Biochemist: The target is bS6, a small ribosomal subunit protein from Lentisphaerota.

Its sequence: MKKYEAVFILDIRRTDDEGAAFCKEFSELIASLGGTLESTTPMGRRQFTYEIDKRKAGIYFDFVFELETAKVKDIKEKYKLDERILRNLIVIYDRPAATENAPVALNME

The starting 78-residue minibinder: GLFIEFDPDNKVFRIRLPGQEEEEAVDVSYRDALAFALQLQGNKKAIKEAIENLEKQDSPEAKYMLRIFKILEKELNQ

Predicted complex (target, then binder):
Amino acid sequence: MKKYEAVFILDIRRTDDEGAAFCKEFSELIASLGGTLESTTPMGRRQFTYEIDKRKAGIYFDFVFELETAKVKDIKEKYKLDERILRNLIVIYDRPAATENAPVALNME
Amino acid sequence: GLFIEFDPDNKVFRIRLPGQEEEEAVDVSYRDALAFALQLQGNKKAIKEAIENLEKQDSPEAKYMLRIFKILEKELNQ
């Protein structure tokens, strides 16, 4: 078991519920893999500085979860062909204390 | 070139894009900086510039962001 952070960019052209279904599915996936979802942070719709697949904006989500390291690849495989996902990145969650903040929605600005 | 640094006094990352003047740089949260890093996935030039910039910084926050860009760099070789 290690703690991970994942960031996903959803395609605004293929997302009609602001990502609600995706977030529910992600939570269920983590549970099915024997993990624990600790937080879901909606980061909102954001303009891209660098276009992704001819899109100029996307819907971002940040997830923090505990999972066995061997199971992280199953997340990547699950979403590899998912047309809703423009990009994702999963990293070990070991942030410095100065970056461990309240949920983004409470203190973004 | 691309410029990214951590400002420990204000606890924000400062990002300046290629071709921008210094006053056009923006201060962003960690999550905003992470969101920006994800936009650079697959962009070899930008990833290398970010790494070169972050390697010169000693703060734990800059070192953490450097690790993220090193992961993106490793993905380029796959």
């Amino acid at each position: 078991m290690k703690k991970y952070e994942a960031v996903f960019i959803l395609d605004i052209r293929r997302t009609d519920d602001e990502g609600a279904a995706f977030c529910k599915e992600f939570s269920e996936l983590i549970a099915s893999l024997g993990g624990t979802l600790e937080s879901t942070t909606p980061m909102g719709r954001r303009q891209f500085t660098y276009e992704i697949d001819k899109r100029k904006a996307g819907i971002y989500f940040d997830f923090v979860f505990e999972l066995e390291t061997a199971k992280v690849k199953d997340i990547k495989e699950k979403y590899k062909l998912d047309e809703r996902i423009l990009r994702n990145l999963i990293v070990i969650y070991d942030r410095p204390a100065a970056t461990e903040n309240a949920p983004v929605a409470l203190n973004m600005e | 070139g691309l410029f990214i640094e951590f400002d420990p006094d204000n606890k924000v990352f400062r990002i300046r894009l290629p071709g921008q003047e210094e006053e056009e740089a923006v201060d962003v949260s960690y999550r905003d900086a992470l969101a920006f890093a994800l936009q650079l996935q697959g962009n070899k030039k930008a990833i290398k510039e970010a790494i070169e910039n972050l390697e010169k910084q000693d703060s734990p926050e800059a070192k953490y962001m450097l690790r993220i860009f090193k992961i993106l760099e490793k993905e380029l070789n796959q």

What is the site like?

Structural biologist: It is a sheet bearing Val7, Ile9, Tyr60 and Leu89 among charged residues, flanked by loops around Tyr50 and Arg95. All structures and binding outcomes here are computed, not measured. Edits are always to the binder, and three-letter names mean target residues unless assigned to the binder. Each round starts from the parent, the best design so far.

Biochemist: Binder Gln39, in helix 1, rests on Phe48 and hydrogen-bonds to Thr49, Tyr60 and Arg87. Does binding rise after editing glutamine 39 to tyrosine?

Structural biologist: No, predicted binding falls. Tyrosine reaches Tyr50 but gives up the Thr49 and Tyr60 bonds, which probably matter more.

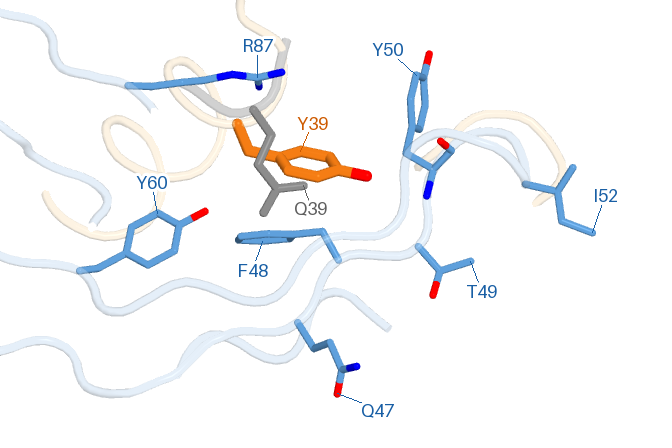
Glutamine 39 (gray) to tyrosine (orange), with target residues including Phe48, Thr49, Tyr50 and Tyr60 in blue. These views use one predicted model apiece and draw its polar contacts as dashes; the text follows the consensus of the predictions, so the two can differ.

Biochemist: Binder Glu23 sits in a loop without lasting target contact. Does glutamate 23 to serine weaken binding, as a colleague thinks?

Structural biologist: No, computed binding is comparable. Serine makes no lasting contact either, and the parent stays.

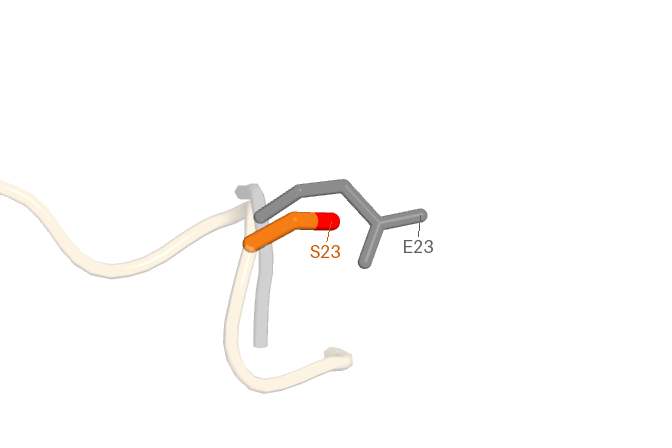
Glutamate 23 to serine, with no target residue nearby.

Biochemist: Does glutamine 39 to leucine, replacing the amide that bonds to Thr49 and Tyr60, improve the fit?

Structural biologist: No, modelled binding worsens. Leucine touches Ile9 and Phe48, but its side chain cannot hydrogen-bond, the likely cost.

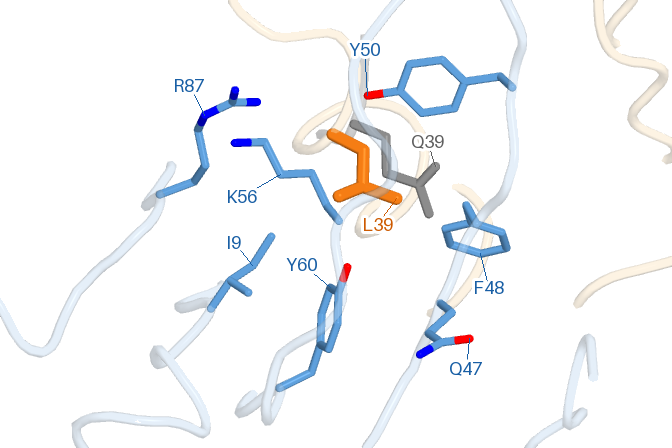
Glutamine 39 to leucine, near target Ile9, Phe48 and Tyr60.

Biochemist: Against those same partners, does glutamine 39 to glutamate gain or lose affinity?

Structural biologist: Neither; predicted affinity is conserved. Glutamate keeps the bonds and adds one to Thr49, probably helped by its similar shape. It is not adopted.

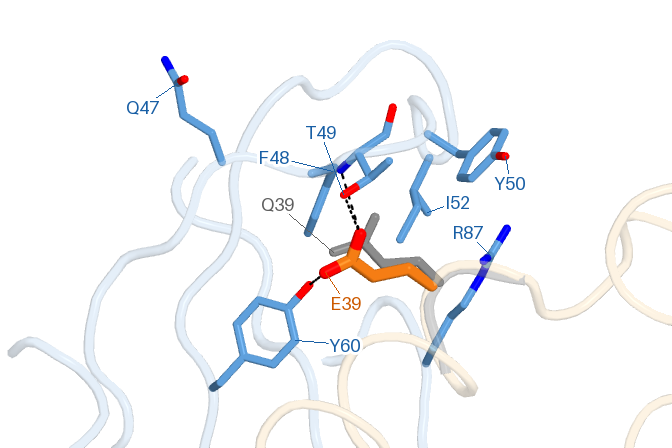
Glutamine 39 to glutamate, near target Phe48, Thr49 and Tyr60.

Biochemist: Binder Leu34, in helix 1, lies against Glu5 and Val7. Does leucine 34 to arginine make a weaker or stronger partner?

Structural biologist: Far weaker, the prediction says. Arginine forms salt bridges with Glu5 and Asp62 but approaches Arg95. Repulsion and burying a charge may outweigh those bridges.

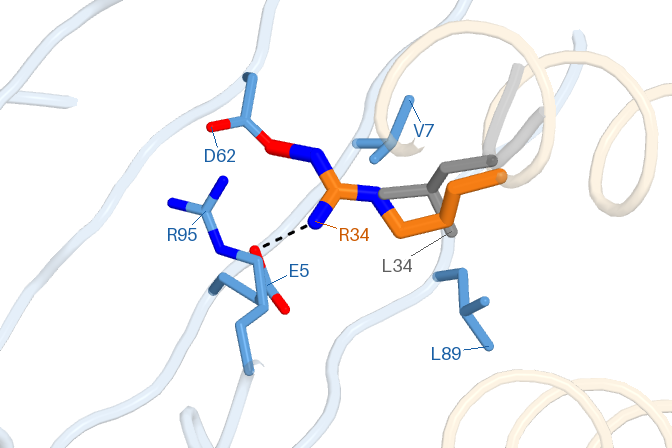
Leucine 34 to arginine, near target Glu5, Val7, Asp62 and Arg95.

Biochemist: Binder Phe6, in strand 1, has no regular target partner. Does phenylalanine 6 to tyrosine give a better or worse binder?

Structural biologist: Neither; it is predicted to stay comparable. Tyrosine only grazes Ala98, apparently too little to matter, and is dropped.

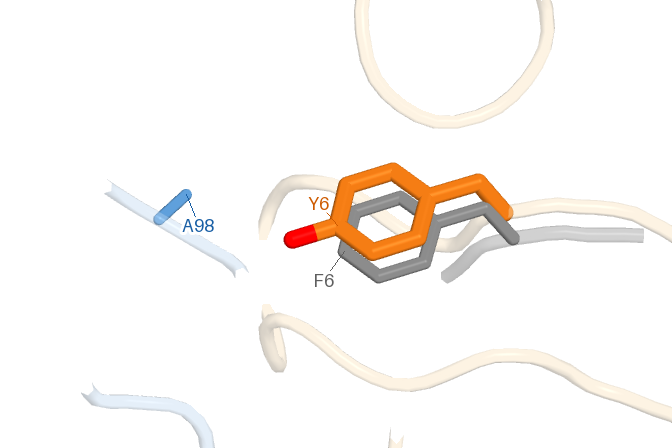
Phenylalanine 6 to tyrosine, near target Ala98.

Biochemist: In helix 1, binder Tyr30 bonds to Glu5 and touches Arg95 and Thr99, while binder Leu40 meets Tyr50. Does binding rise with tyrosine 30 to phenylalanine plus leucine 40 to histidine?

Structural biologist: No, computed binding stays flat. Phenylalanine loses the Glu5 bond and histidine gains one to Tyr50. They may offset each other, but their effects cannot be separated. Neither is kept.

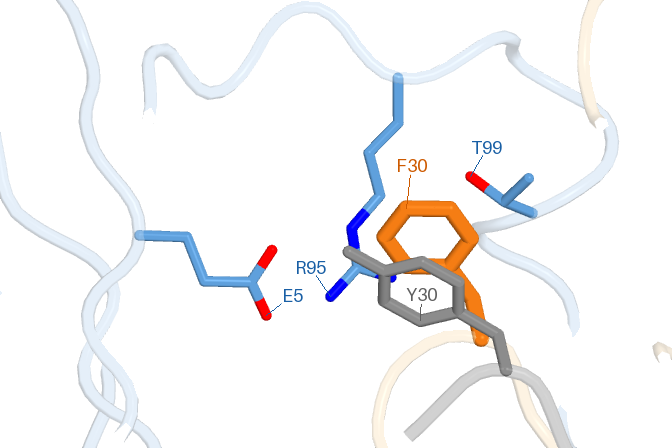
Tyrosine 30 to phenylalanine, near target Glu5, Arg95 and Thr99.

Biochemist: Binder Ala46, in helix 2, makes no consistent target contact. Is my colleague right that alanine 46 to valine binds more poorly?

Structural biologist: No, modelled binding is similar. Valine just brushes Tyr50, probably too lightly to help, so the parent stands.

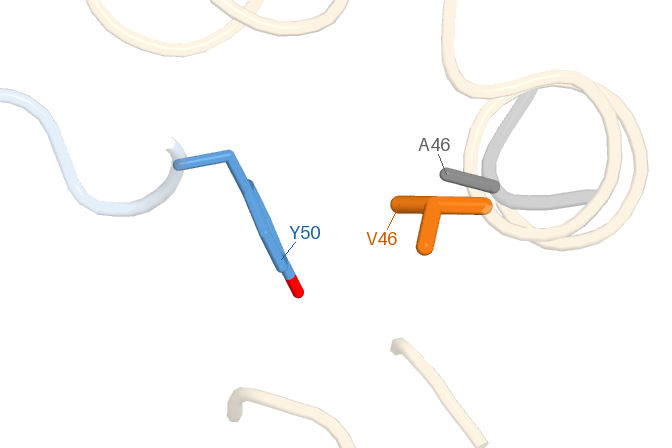
Alanine 46 to valine, near target Tyr50.

Biochemist: This round pairs glutamate 23 to serine with alanine 46 to leucine; neither old residue engages the target. Does the fit improve?

Structural biologist: Yes, predicted binding improves, and both edits enter the parent. Leucine settles against Tyr50, while serine stays clear of the target. Since serine alone changes little, leucine probably supplies the gain by reaching farther than valine.

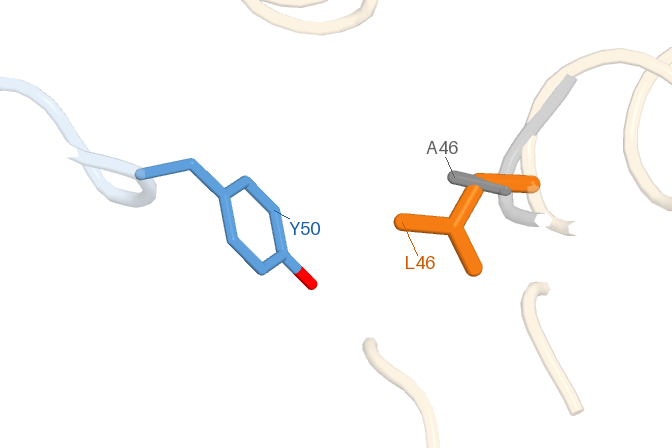
Alanine 46 to leucine, near target Tyr50.

Biochemist: Binder Leu38, in helix 1, nestles among Val7, Ile9, Arg87, Asn88 and Leu89, its backbone bonded to Arg87. Does leucine 38 to arginine gain or lose affinity?

Structural biologist: It loses a great deal of predicted affinity. Arginine bonds to the Asn88 backbone but abandons Val7, Ile9 and the Arg87 bond. A positive charge seems ill suited to this greasy patch beside Arg87.

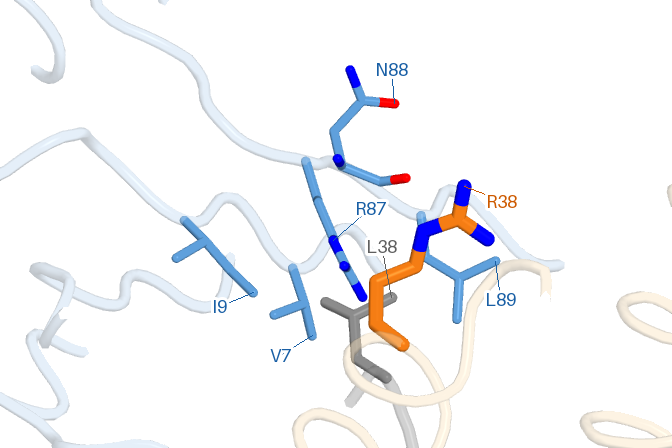
Leucine 38 to arginine, near target Val7, Ile9, Arg87 and Asn88.

Biochemist: Binder Arg67, in helix 3, bonds to the Ile92 backbone and forms a salt bridge with Asp94. Is the partner weaker or stronger after arginine 67 to lysine?

Structural biologist: Stronger, by prediction, and it becomes the parent. Lysine keeps both interactions and adds Val91, while binder Ile68 and Leu72 meet Leu89. Its slimmer tip may let the helix sit more snugly.

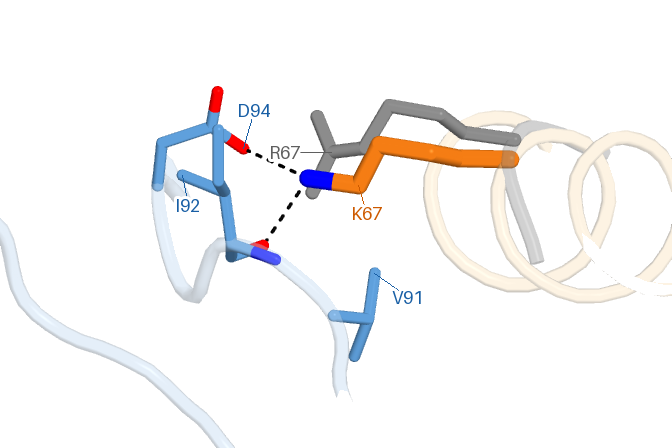
Arginine 67 to lysine, near target Val91, Ile92 and Asp94.

Biochemist: Binder Gln39 now bonds to the Tyr50 backbone as well as Thr49, Tyr60 and Arg87. Does glutamine 39 to glutamate make this parent better or worse?

Structural biologist: A worse binder, as modelled. Glutamate holds Thr49 but loses the Tyr50 and Tyr60 bonds. It keeps Tyr60 in the earlier parent, which may explain why it is tolerated there.

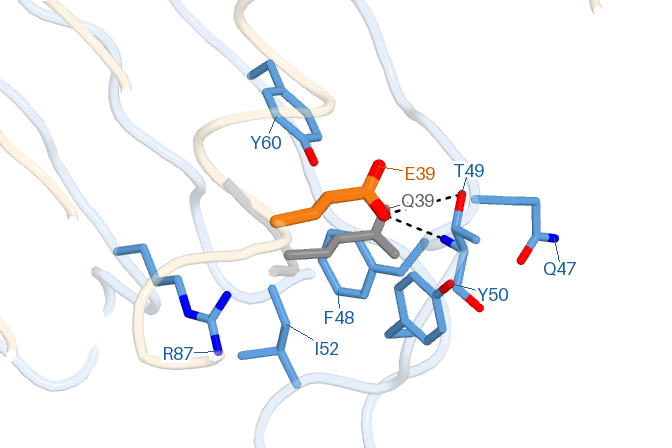
Glutamine 39 to glutamate, near target Thr49, Tyr50 and Tyr60.

Biochemist: Binder Leu34 currently touches Val7. Does binding rise after leucine 34 to asparagine?

Structural biologist: No, predicted binding falls sharply. Asparagine still touches Val7 and bonds to Glu5, while binder Tyr30 loses Glu5. Together with arginine, this suggests the position needs a nonpolar side chain.

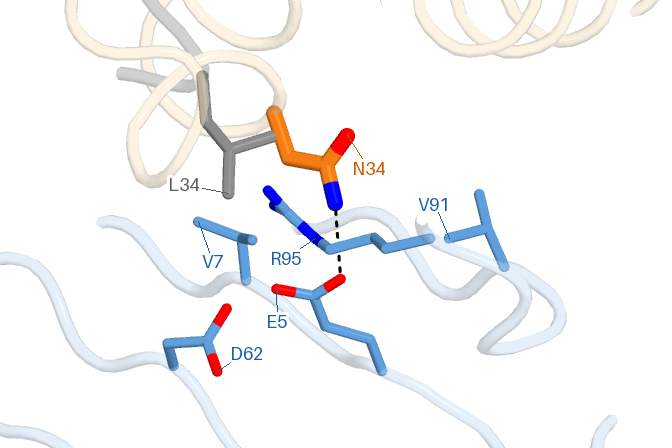
Leucine 34 to asparagine, near target Glu5 and Val7.

Biochemist: Binder Leu17, in a loop, leans on Thr49. My colleague expects poorer binding from leucine 17 to tyrosine. Is that so?

Structural biologist: Yes, the prediction agrees. Tyrosine keeps Thr49, but binder Phe36 and Leu40 lose Tyr50, so the ring may disturb neighbouring packing.

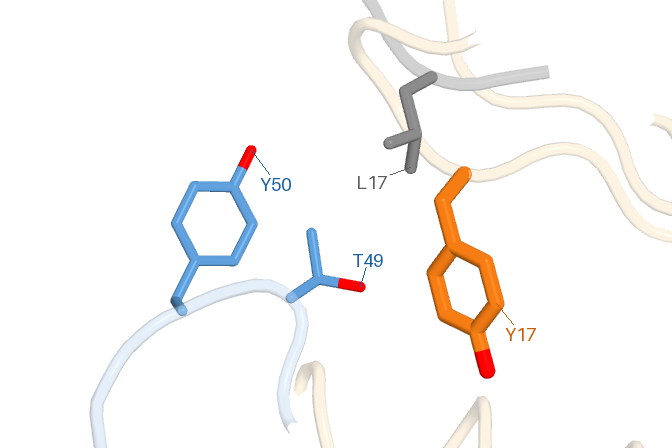
Leucine 17 to tyrosine, near target Thr49 and Tyr50.

Biochemist: Binder Tyr30 touches and hydrogen-bonds to Glu5. Does tyrosine 30 to tryptophan improve complementarity?

Structural biologist: No, computed binding worsens. Tryptophan keeps that bond and touches Arg95 and Thr99, but binder Tyr64 loses its bond to Glu5, and binder Ala35 its bond to Tyr60. The bulkier ring may shift the interface.

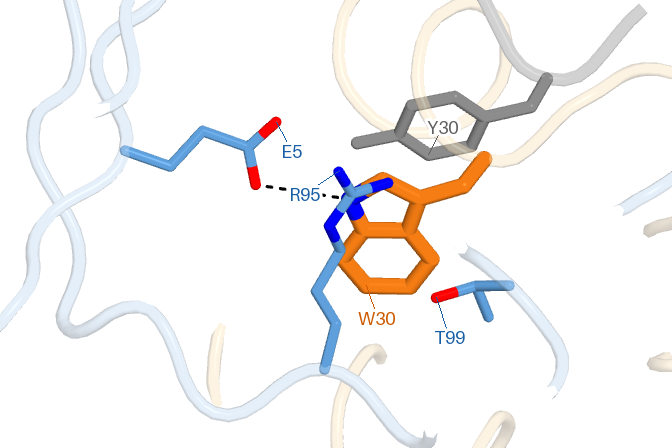
Tyrosine 30 to tryptophan, near target Glu5, Arg95 and Thr99.

Biochemist: Binder Leu38 still spans the patch from Val7 and Ile9 to Arg87, Asn88 and Leu89. Does leucine 38 to alanine gain or lose affinity?

Structural biologist: It loses predicted affinity. Alanine retains only Val7 and Leu89, probably leaving the space underfilled.

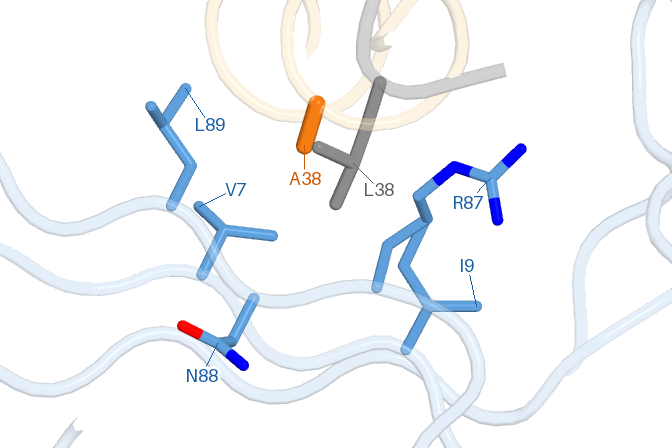
Leucine 38 to alanine, near target Val7, Ile9, Arg87 and Leu89.

Biochemist: Binder Ala35, in helix 1, touches Arg46 and Tyr60, its backbone bonded to the latter. Does alanine 35 to leucine make a weaker or stronger partner?

Structural biologist: Weaker, as computed. Leucine touches Met43 and Tyr60 but loses Arg46 and the backbone bond. Its bulk may prop the helix away from the sheet.

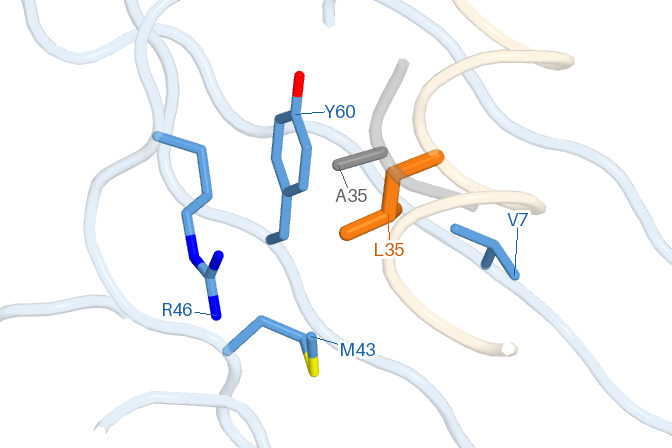
Alanine 35 to leucine, near target Met43, Arg46 and Tyr60.

Biochemist: Binder Ile71, in helix 3, lies on Leu89 and Val91. Does isoleucine 71 to glutamine give a better or worse binder?

Structural biologist: A better one, by prediction, and it is the new parent. Glutamine keeps both contacts, and binder Glu75 gains a salt bridge with Lys76. That bridge may help, but glutamine's own contacts do not explain the gain.

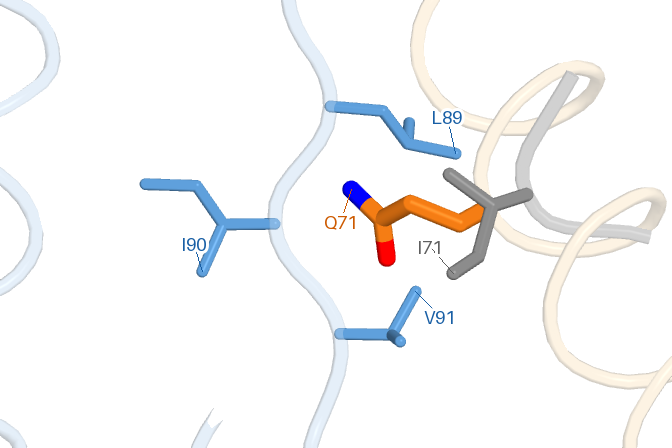
Isoleucine 71 to glutamine, near target Leu89, Ile90 and Val91.

Biochemist: Binder Leu38 holds the same patch and its backbone bond to Arg87. Does binding rise after leucine 38 to valine?

Structural biologist: No, modelled binding falls steeply. Valine touches the same residues but loses the Arg87 bond, as arginine and alanine do. Branching near the backbone may suit the helix poorly, though the contacts leave the size of the drop unexplained.

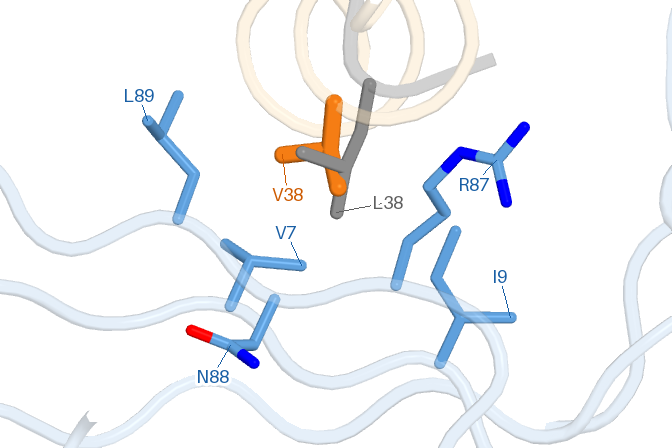
Leucine 38 to valine, near target Val7, Ile9, Arg87 and Leu89.

Biochemist: Which design is best overall?

Structural biologist: The one combining glutamate 23 to serine, alanine 46 to leucine, arginine 67 to lysine and isoleucine 71 to glutamine. It is predicted to bind far better than the start, with a confidently modelled interface.

Its sequence: GLFIEFDPDNKVFRIRLPGQEESEAVDVSYRDALAFALQLQGNKKLIKEAIENLEKQDSPEAKYMLKIFKQLEKELNQ

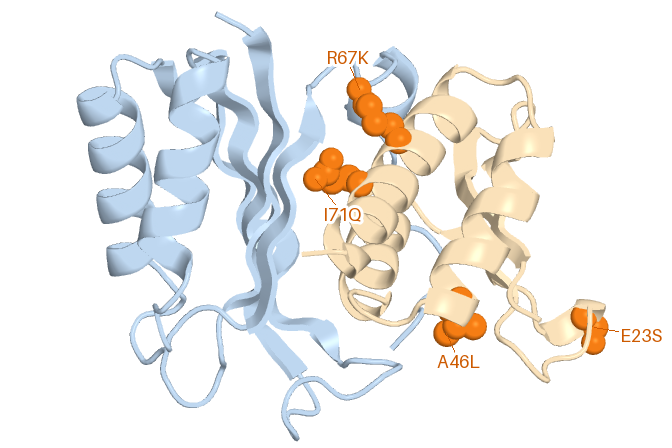
The final complex, with the target pale blue, the binder pale orange and side chains that differ from the start as orange spheres.

Biochemist: What does this target want from a binder?

Structural biologist: The predictions favor an interface carried by helix 1: leucines at 34 and 38 on the nonpolar sheet, a small alanine at 35, and glutamine at 39 bonding to Tyr60 and the Thr49 loop. Around it, they favor leucine at 46 to reach Tyr50, lysine at 67 beside Asp94, and glutamine at 71 over Leu89 and Val91.

They argue against polar or charged residues at 34, arginine or shorter side chains at 38, extra bulk at 17, 30 and 35, and anything at 39 that sacrifices its hydrogen bonds. Here the predicted gains come from keeping the central helix intact and refining its flanks.